The target is a JAB domain-containing protein from Methanobacterium.

Target sequence: MSKIKFKSLNNEFCVEINDLIISNIQNICIDARTNETGGILIGNYLDKNNAIIIEITGPSKDSKQSACKFNSGINGLIKLLNNKWNLGQYYIGEWHSHPDSSPQPSKIDDMQMKKLSIDKALKCPEPILLIIGGNRDKGWELSVHVYTKDSKVPLVKEN

Starting minibinder sequence: NDPILQFLRLAARHSKNKDIKKVLESLADVIQKNPDDVEAAEEAIERAEEELEELLEELEENEDDEDAEDAKEEIDDTTAALREILADLRQ

Folding the sequences together gives this model.
Amino acid sequence: MSKIKFKSLNNEFCVEINDLIISNIQNICIDARTNETGGILIGNYLDKNNAIIIEITGPSKDSKQSACKFNSGINGLIKLLNNKWNLGQYYIGEWHSHPDSSPQPSKIDDMQMKKLSIDKALKCPEPILLIIGGNRDKGWELSVHVYTKDSKVPLVKEN
Amino acid sequence: NDPILQFLRLAARHSKNKDIKKVLESLADVIQKNPDDVEAAEEAIERAEEELEELLEELEENEDDEDAEDAKEEIDDTTAALREILADLRQ
């Protein structure tokens, strides 16, 4: 199980994610077919500007059992946040898909991420946005950005 | 700092119903303004529960809407989360 790193051109920001999490995101996108899907990113900081994504959430699966359990997602969300907080793991951003399309953020994505960066209640002034584009047949593409109140910083996959 | 406030902001952000979203945002605003006032938080949570119950009653009066069932489920889940939070505050 290997880790993938994304870095900004000036090496100011680094985001790490392992292959298993990326595979899970791909499977969620396959189950969603042509629908956009997404969730939050949970992780922690190795230092001020270096984050590791440890866990992702997503919408409930297409199965009837997953749909019922995902409706308790609001209930499950408070328990998840409490449990992860006790492990030193926090909300660090969001992910979503662009089915059959480029993984580049839209203007709406940019506006939403700026709102996240200035929401003091979230305590996430440098939120990460991970977008997965494409599909299983043509291949998946990822984009990773870090937002601040003043900037949008693209990160490039290392090697 | 508090998982409660973070939860309320995230739940509002991901809510598919604009009225539920407004309830959650208003509650989050009250808690954010009064971070050490447990009584203010409890009262605000109780008001949010009342608002959700009113929304549920309105949805039950308009049963021919397919989206009403999804909203009812979201209200039930939201109310359960708020009751859990209220129980935690009272300990």

All structures and binding effects described here were computed, and none was measured.

## Mutant 1

Following the binder changes Pro3 to Arg and Pro35 to Glu, predicted binding was enhanced. Pro3, in helix 1, had rested against the target's Asn82 and Trp85. Arginine kept the Trp85 contact and hydrogen-bonded to Asn82, which proline cannot do and which may explain the gain. Loop position 35 had no lasting contact either way. The pose also shifted, moving the binder's Phe7 from target Ile74 and Leu77 toward Leu81 and Asn82. This mutant became the baseline.

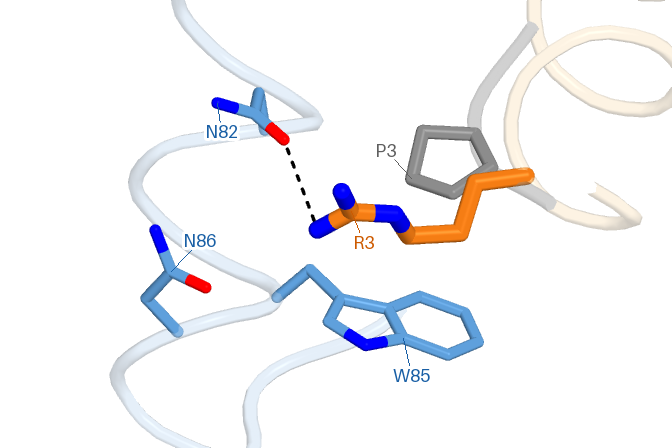
Pro3 to Arg near target Asn82, Trp85 and Asn86, with the old side chain gray, the new one orange and target residues blue. Throughout, dashed lines are the polar contacts of just the one model drawn; only those that persist from model to model count as bonds in the text.

## Mutant 2

With Glu74 to Ala and Asp77 to Tyr, both in helix 4, modelled binding was weaker than the baseline's. Position 74 went from grazing the target's Ile74 to touching its Asn71, and position 77 moved from target Gly73 to Ser72. The bulky tyrosine may not have fitted where aspartate had, since the pose shifted. Both changes were dropped.

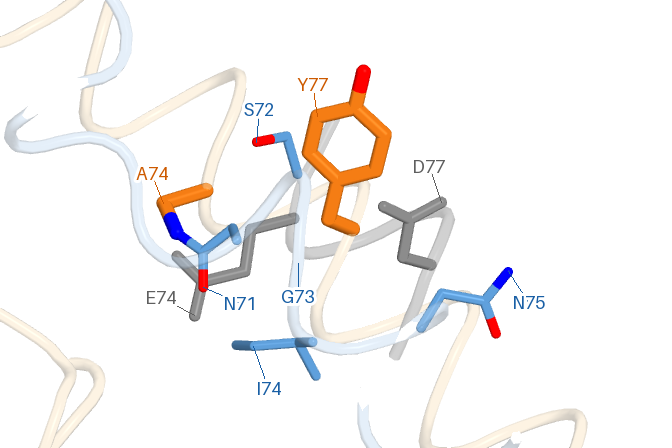
Asp77 to Tyr and Glu74 to Ala beside the target stretch from Asn71 to Asn75.

## Mutant 3

Carrying His14 to Asn and Asp77 to Ala, the design was predicted to be a far weaker binder. His14, in helix 1, had lain against the target's Ile40 and hydrogen-bonded to its Glu94, while Asp77 had touched target Gly73. The shorter asparagine might not reach those partners, but no reliable pose emerged to test that idea. The baseline stood.

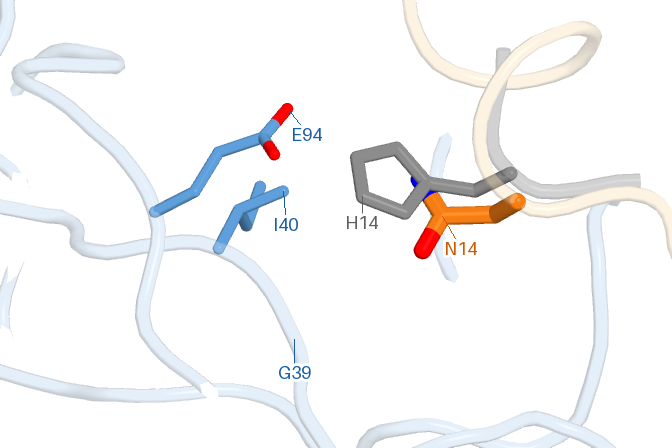
His14 to Asn, with target Gly39, Ile40 and Glu94.

## Mutant 4

Changed by Ala11 to Leu and Gln32 to Leu, the binder was expected to bind more strongly. In helix 1, alanine had reached only the target's Ile74, whereas leucine also covered Leu77 and Ile78, a good match for this greasy helical face. In helix 2, Leu32 settled against target Lys120 and Ala121, where glutamine had made no lasting contact.

The binder's Arg3 and Gln6 gained hydrogen bonds to target Asn86 and the Tyr91 backbone, respectively, while its His14 lost Ile40 and Glu94. Either leucine could have helped by burying nonpolar surface, and both were carried forward.

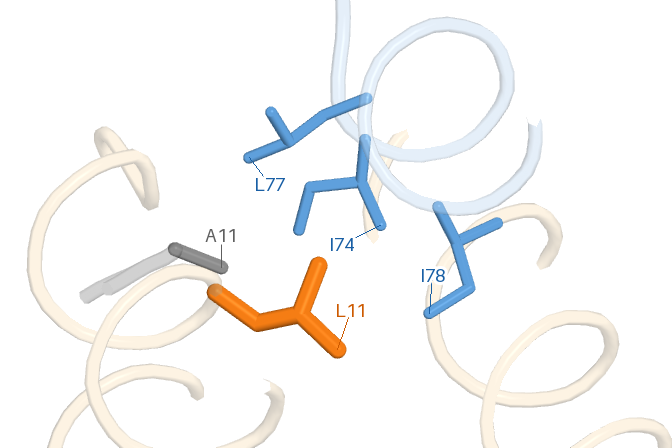
Ala11 to Leu, with target Ile74, Leu77 and Ile78.

## Mutant 5

After Glu74 to Tyr and Ala81 to Asp in helix 4, computed binding was sharply reduced. Position 74 left the target's Ile74 for Phe70. Asp81 stayed against target Ile78, as alanine had, and a carboxylate pressed onto hydrocarbon probably paid for shedding its water. The pose shifted, and the binder's Gln6 and Arg13 lost their hydrogen bonds to target Tyr91. Neither change was kept.

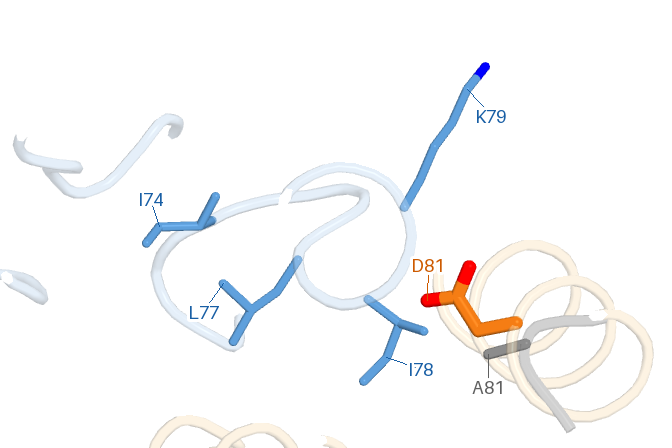
Ala81 to Asp, with target Ile74, Leu77, Ile78 and Lys79.

## Mutant 6

For the mutant with Arg9 to Met and Leu32 to His, predicted binding was much weaker than the baseline's. Arg9, in helix 1, had lain along the target's Ala121 and Leu122 and formed a salt bridge with Asp119. Uncharged methionine retained only Ala121. The more polar His32 merely brushed target Lys120 and Lys123, giving up leucine's snug contact with Lys120 and Ala121. Both changes loosened the hold on the same region, so either could have been responsible, and both were discarded.

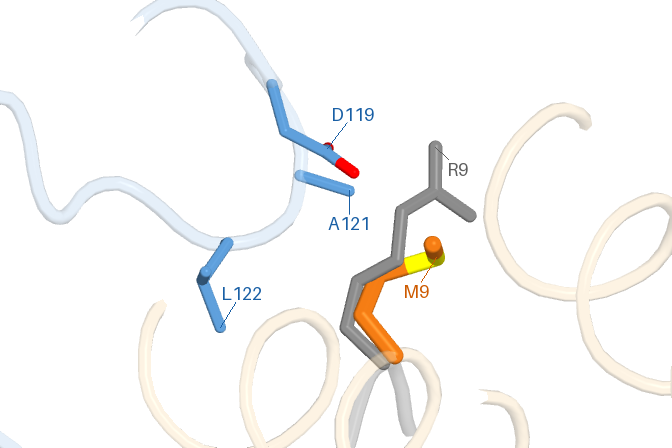
Arg9 to Met, with target Asp119, Ala121 and Leu122.

## Mutant 7

Carrying Ser15 to Val, Lys18 to Glu, Asp70 to Glu and Asp77 to Ala, the design was modelled as a stronger binder. Val15, in the loop after helix 1, met the target's Ile74, where serine had had no stable partner. Position 77 moved from target Asn75 onto the same isoleucine. Positions 18 and 70, in helices 2 and 4, stayed clear of the target.

Small nonpolar groups around Ile74 plausibly outweighed the loss of the salt bridge from binder Glu84 to target Lys79. All four changes entered the baseline. Ala77's presence here also cast suspicion on Asn14 in mutant 3, although the background differed.

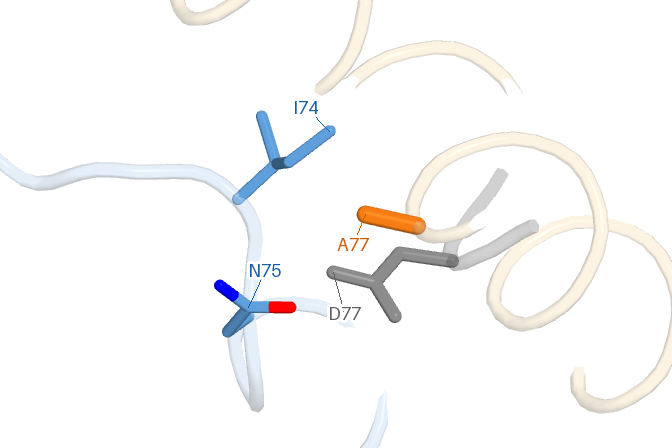
Asp77 to Ala, with target Ile74 and Asn75.

## Mutant 8

Changed by Leu10 to Phe and Glu74 to Thr, the binder was expected to bind far less strongly. Leu10, in helix 1, had nestled among the target's Leu81, Tyr91 and Leu122, while Glu74 had only skimmed target Ile74. No trustworthy pose was found. A rigid ring may have been too large for leucine's place, though the threonine could not be excluded. The baseline was retained.

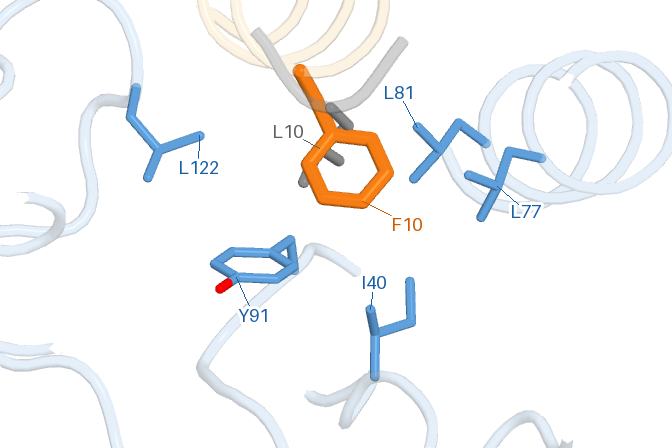
Leu10 to Phe, with target Ile40, Leu77, Leu81, Tyr91 and Leu122.

## Mutant 9

Following Phe7 to Met and Lys16 to Tyr, predicted binding was reduced. Phe7, in helix 1, had spanned the target's Ile78, Leu81, Asn82 and Trp85, and methionine kept all but the tryptophan. In the loop, Tyr16 just grazed target Ser63 and Phe70, where lysine had made no persistent contact. Losing Trp85 may have cost more than the tyrosine offered, and the pair was set aside.

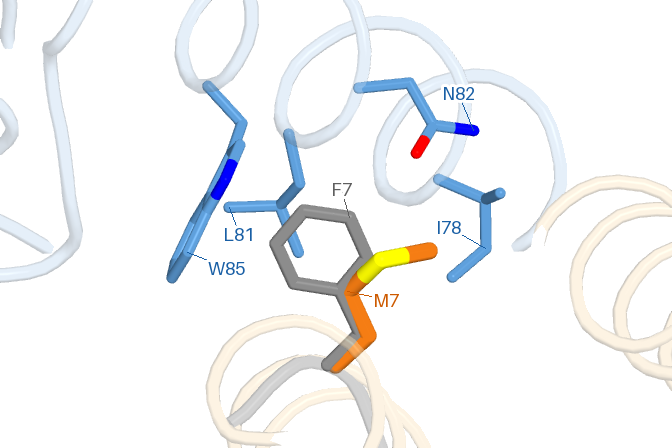
Phe7 to Met, with target Ile78, Leu81, Asn82 and Trp85.

## Mutant 10

With Asp2 to Glu and Phe7 to Leu in helix 1, computed binding fell well below the baseline's. Glu2 touched the target's Trp85 and Lys123 but lost aspartate's salt bridge to that lysine, perhaps because the longer chain misplaced the charge. Leu7 held target Ile78 and Leu81 but released Asn82 and Trp85. The binder's Asp88 also lost a hydrogen bond to Asn82. Neither change went forward.

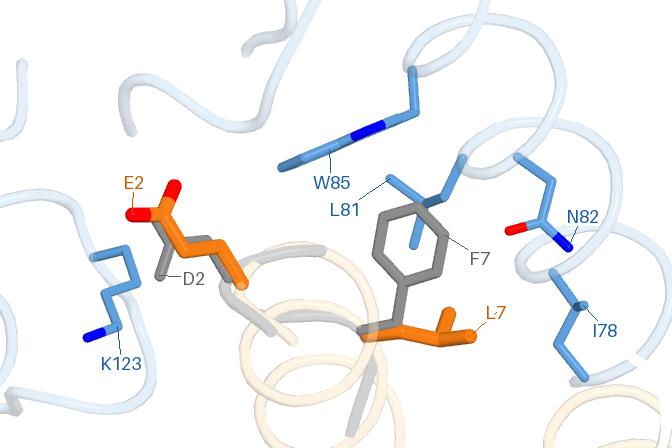
Phe7 to Leu and Asp2 to Glu, with target Ile78, Leu81, Asn82, Trp85 and Lys123.

## Mutant 11

Bearing Arg3 to Lys, Leu11 to Ile, His14 to Phe and Ala77 to Ser, the design was predicted to be a weaker binder. Lys3 kept the target's Asn82 and Trp85 but lacked arginine's hydrogen bond to Asn86. Ile11 added target Ile78 to its Ile74 contact, Phe14 kept target Leu77 but lost Gly73, and Ser77 remained on target Ile74. The lost bond or a hydroxyl against hydrocarbon could have hurt, but the effects were inseparable. All four changes were dropped.

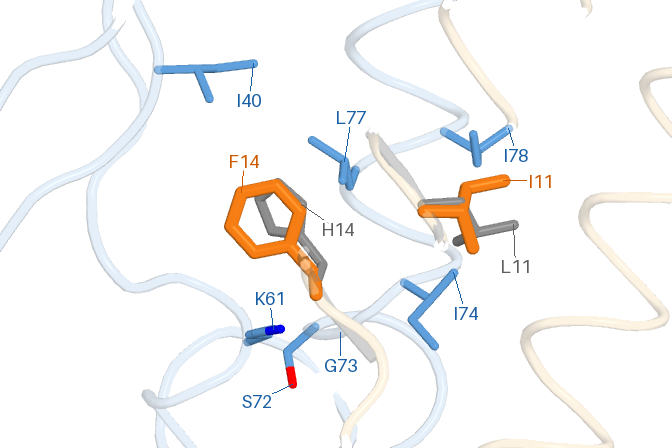
His14 to Phe and Leu11 to Ile, with target residues including Ile40, Gly73, Ile74, Leu77 and Ile78.

## Mutant 12

Changed by Glu42 to Ile and Thr78 to Ile, the binder was expected to bind more strongly. Position 42, in helix 3, had no lasting target contact before or after. In helix 4, threonine had grazed the target's Ile74, and its replacement only grazed the target's Ile78. Binder Leu11 picked up target Leu77, but Arg3 lost its hydrogen bonds to target Asn82 and Asn86. These contacts did not readily explain the gain. The mutant became the baseline.

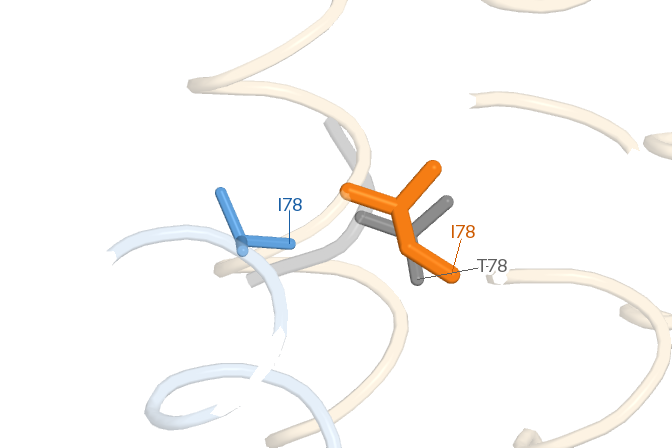
Thr78 to Ile beside the target's Ile78, with the old binder laid onto the new pose.

## Mutant 13

After Leu10 to Phe and Glu74 to Asp, modelled binding was greatly reduced. Leu10 had again sat among the target's Leu81, Tyr91 and Leu122, with Glu74 against target Ile74, and the mutant could not be placed with confidence. This echoed mutant 8 and pointed to crowding by phenylalanine, although both mutants also altered position 74. The baseline stood.

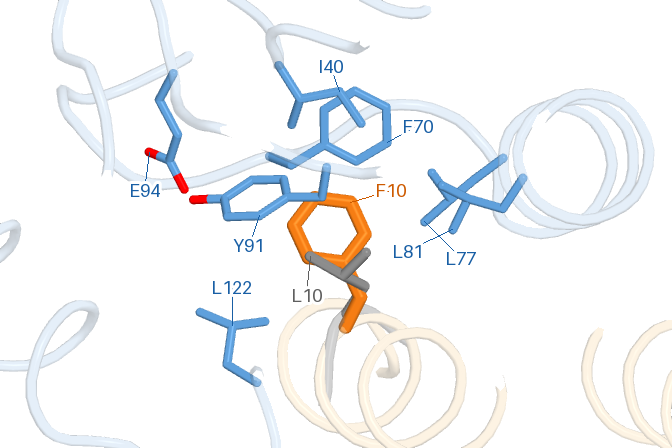
Leu10 to Phe, with target residues including Leu77, Leu81, Tyr91 and Leu122.

## Mutant 14

For the combination of Arg9 to Gln, Leu11 to Met, Val15 to Tyr and Ala77 to Val, predicted binding was far weaker than the baseline's. Glutamine could not replace Arg9's salt bridge to the target's Asp119. The other changes disturbed residues seated on the target helix running from Ile74 to Ile78, where bigger groups at binder positions 15 and 77 may have lacked room. Without a dependable pose, this remained conjecture. None was kept.

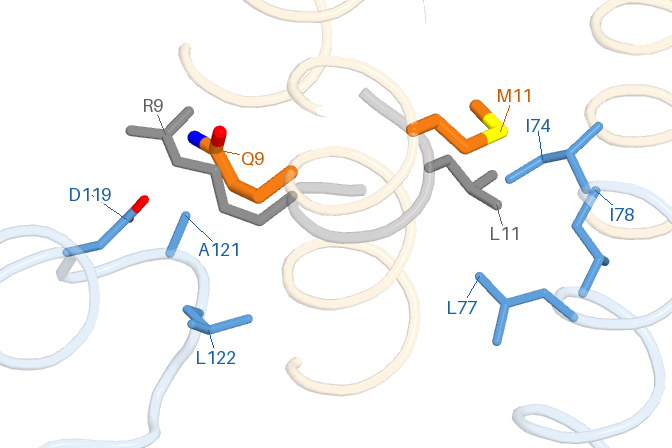
Arg9 to Gln and Leu11 to Met, with target Ile74, Leu77, Ile78, Asp119, Ala121 and Leu122.

## Mutant 15

Carrying Leu11 to Met and Glu35 to Leu, the design was computed to be a much weaker binder. Met11 preserved leucine's contacts with the target's Ile74, Leu77 and Ile78. Glu35 had by now formed a salt bridge with target Lys123, which Leu35 scarcely reached. Binder Phe7 also lost target Leu81, and Leu32 lost Ala121. The missing charge pair was the most visible cause, though methionine's flexibility may have contributed. Both changes were discarded.

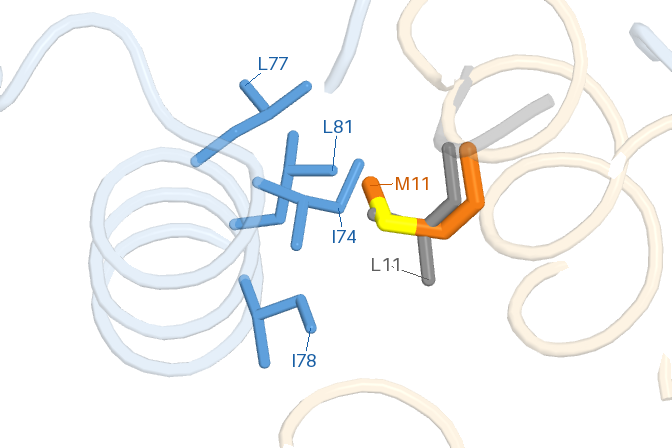
Leu11 to Met, with target Ile74, Leu77, Ile78 and Leu81.

## Mutant 16

Changed by Phe7 to Leu and Ala71 to Ser, the binder was expected to bind about as strongly as the baseline. Leu7 kept the target's Ile78 and traded Leu81 for Trp85, apparently an even exchange of nonpolar surface. Position 71, in helix 4, stayed off the interface. The baseline was retained.

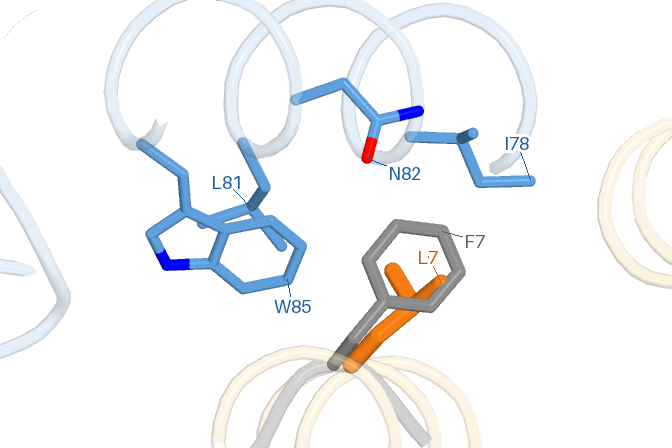
Phe7 to Leu, with target Ile78, Leu81, Asn82 and Trp85.

## Mutant 17

Following Phe7 to Leu and Lys72 to Glu, predicted binding was essentially unaltered. Leu7 again lay on the target's Ile78 and Trp85, and position 72, in helix 4, made no stable contact with either charge. Binder Gln6 and Leu11 slipped off target Leu122 and Leu77, respectively, at no evident cost. Leucine thus seemed tolerated, suggesting that mutant 10 had suffered from Glu2 or from its earlier background, in which Leu7 missed Trp85. The baseline stood.

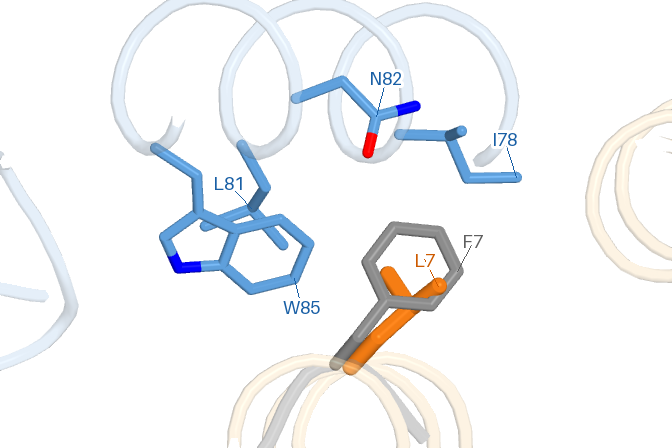
Phe7 to Leu, shown against target Ile78, Leu81, Asn82 and Trp85.

## What the predictions favor

The best design was mutant 12, which built on mutants 1, 4 and 7. It had a confidently modelled interface and was predicted to bind far better than the starting design.

Final sequence: NDRILQFLRLLARHVKNEDIKKVLESLADVILKNEDDVEAAIEAIERAEEELEELLEELEENEDDEDAEEAKEEIDAITAALREILADLRQ

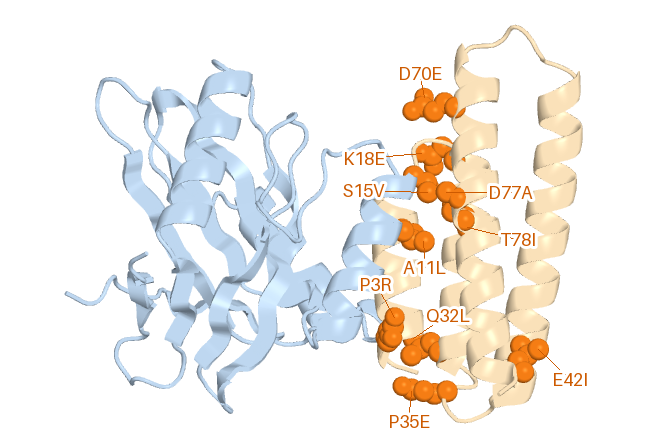
The final complex, with the target pale blue, the binder pale orange and side chains that differ from the start as orange spheres.

The predictions favor a nonpolar core carried by helix 1, though changes always came in groups and individual preferences are inferred. Binder Leu10 suits the target's Leu81, Tyr91 and Leu122, and Leu11 covers its Ile74, Leu77 and Ile78. Position 7 takes phenylalanine or leucine against target Ile78. Small nonpolar residues at binder positions 15, 77 and 81 flank this core, while Leu32 covers target Lys120 and Ala121.

Around the core, they favor matched charges: binder Arg9 with target Asp119, Arg13 with target Glu94, and Asp2 and Glu35 with target Lys123. Binder Gln6 supplies hydrogen bonds to the backbone of target Tyr91 and Leu122, while Arg3 rests on target Trp85 and His14 on target Leu77.

They argue against phenylalanine at binder position 10, methionine at 11, aspartate at 81, bulky groups at 15 or 77, replacing Glu74, and breaking the salt bridges to the target's Asp119 and Lys123.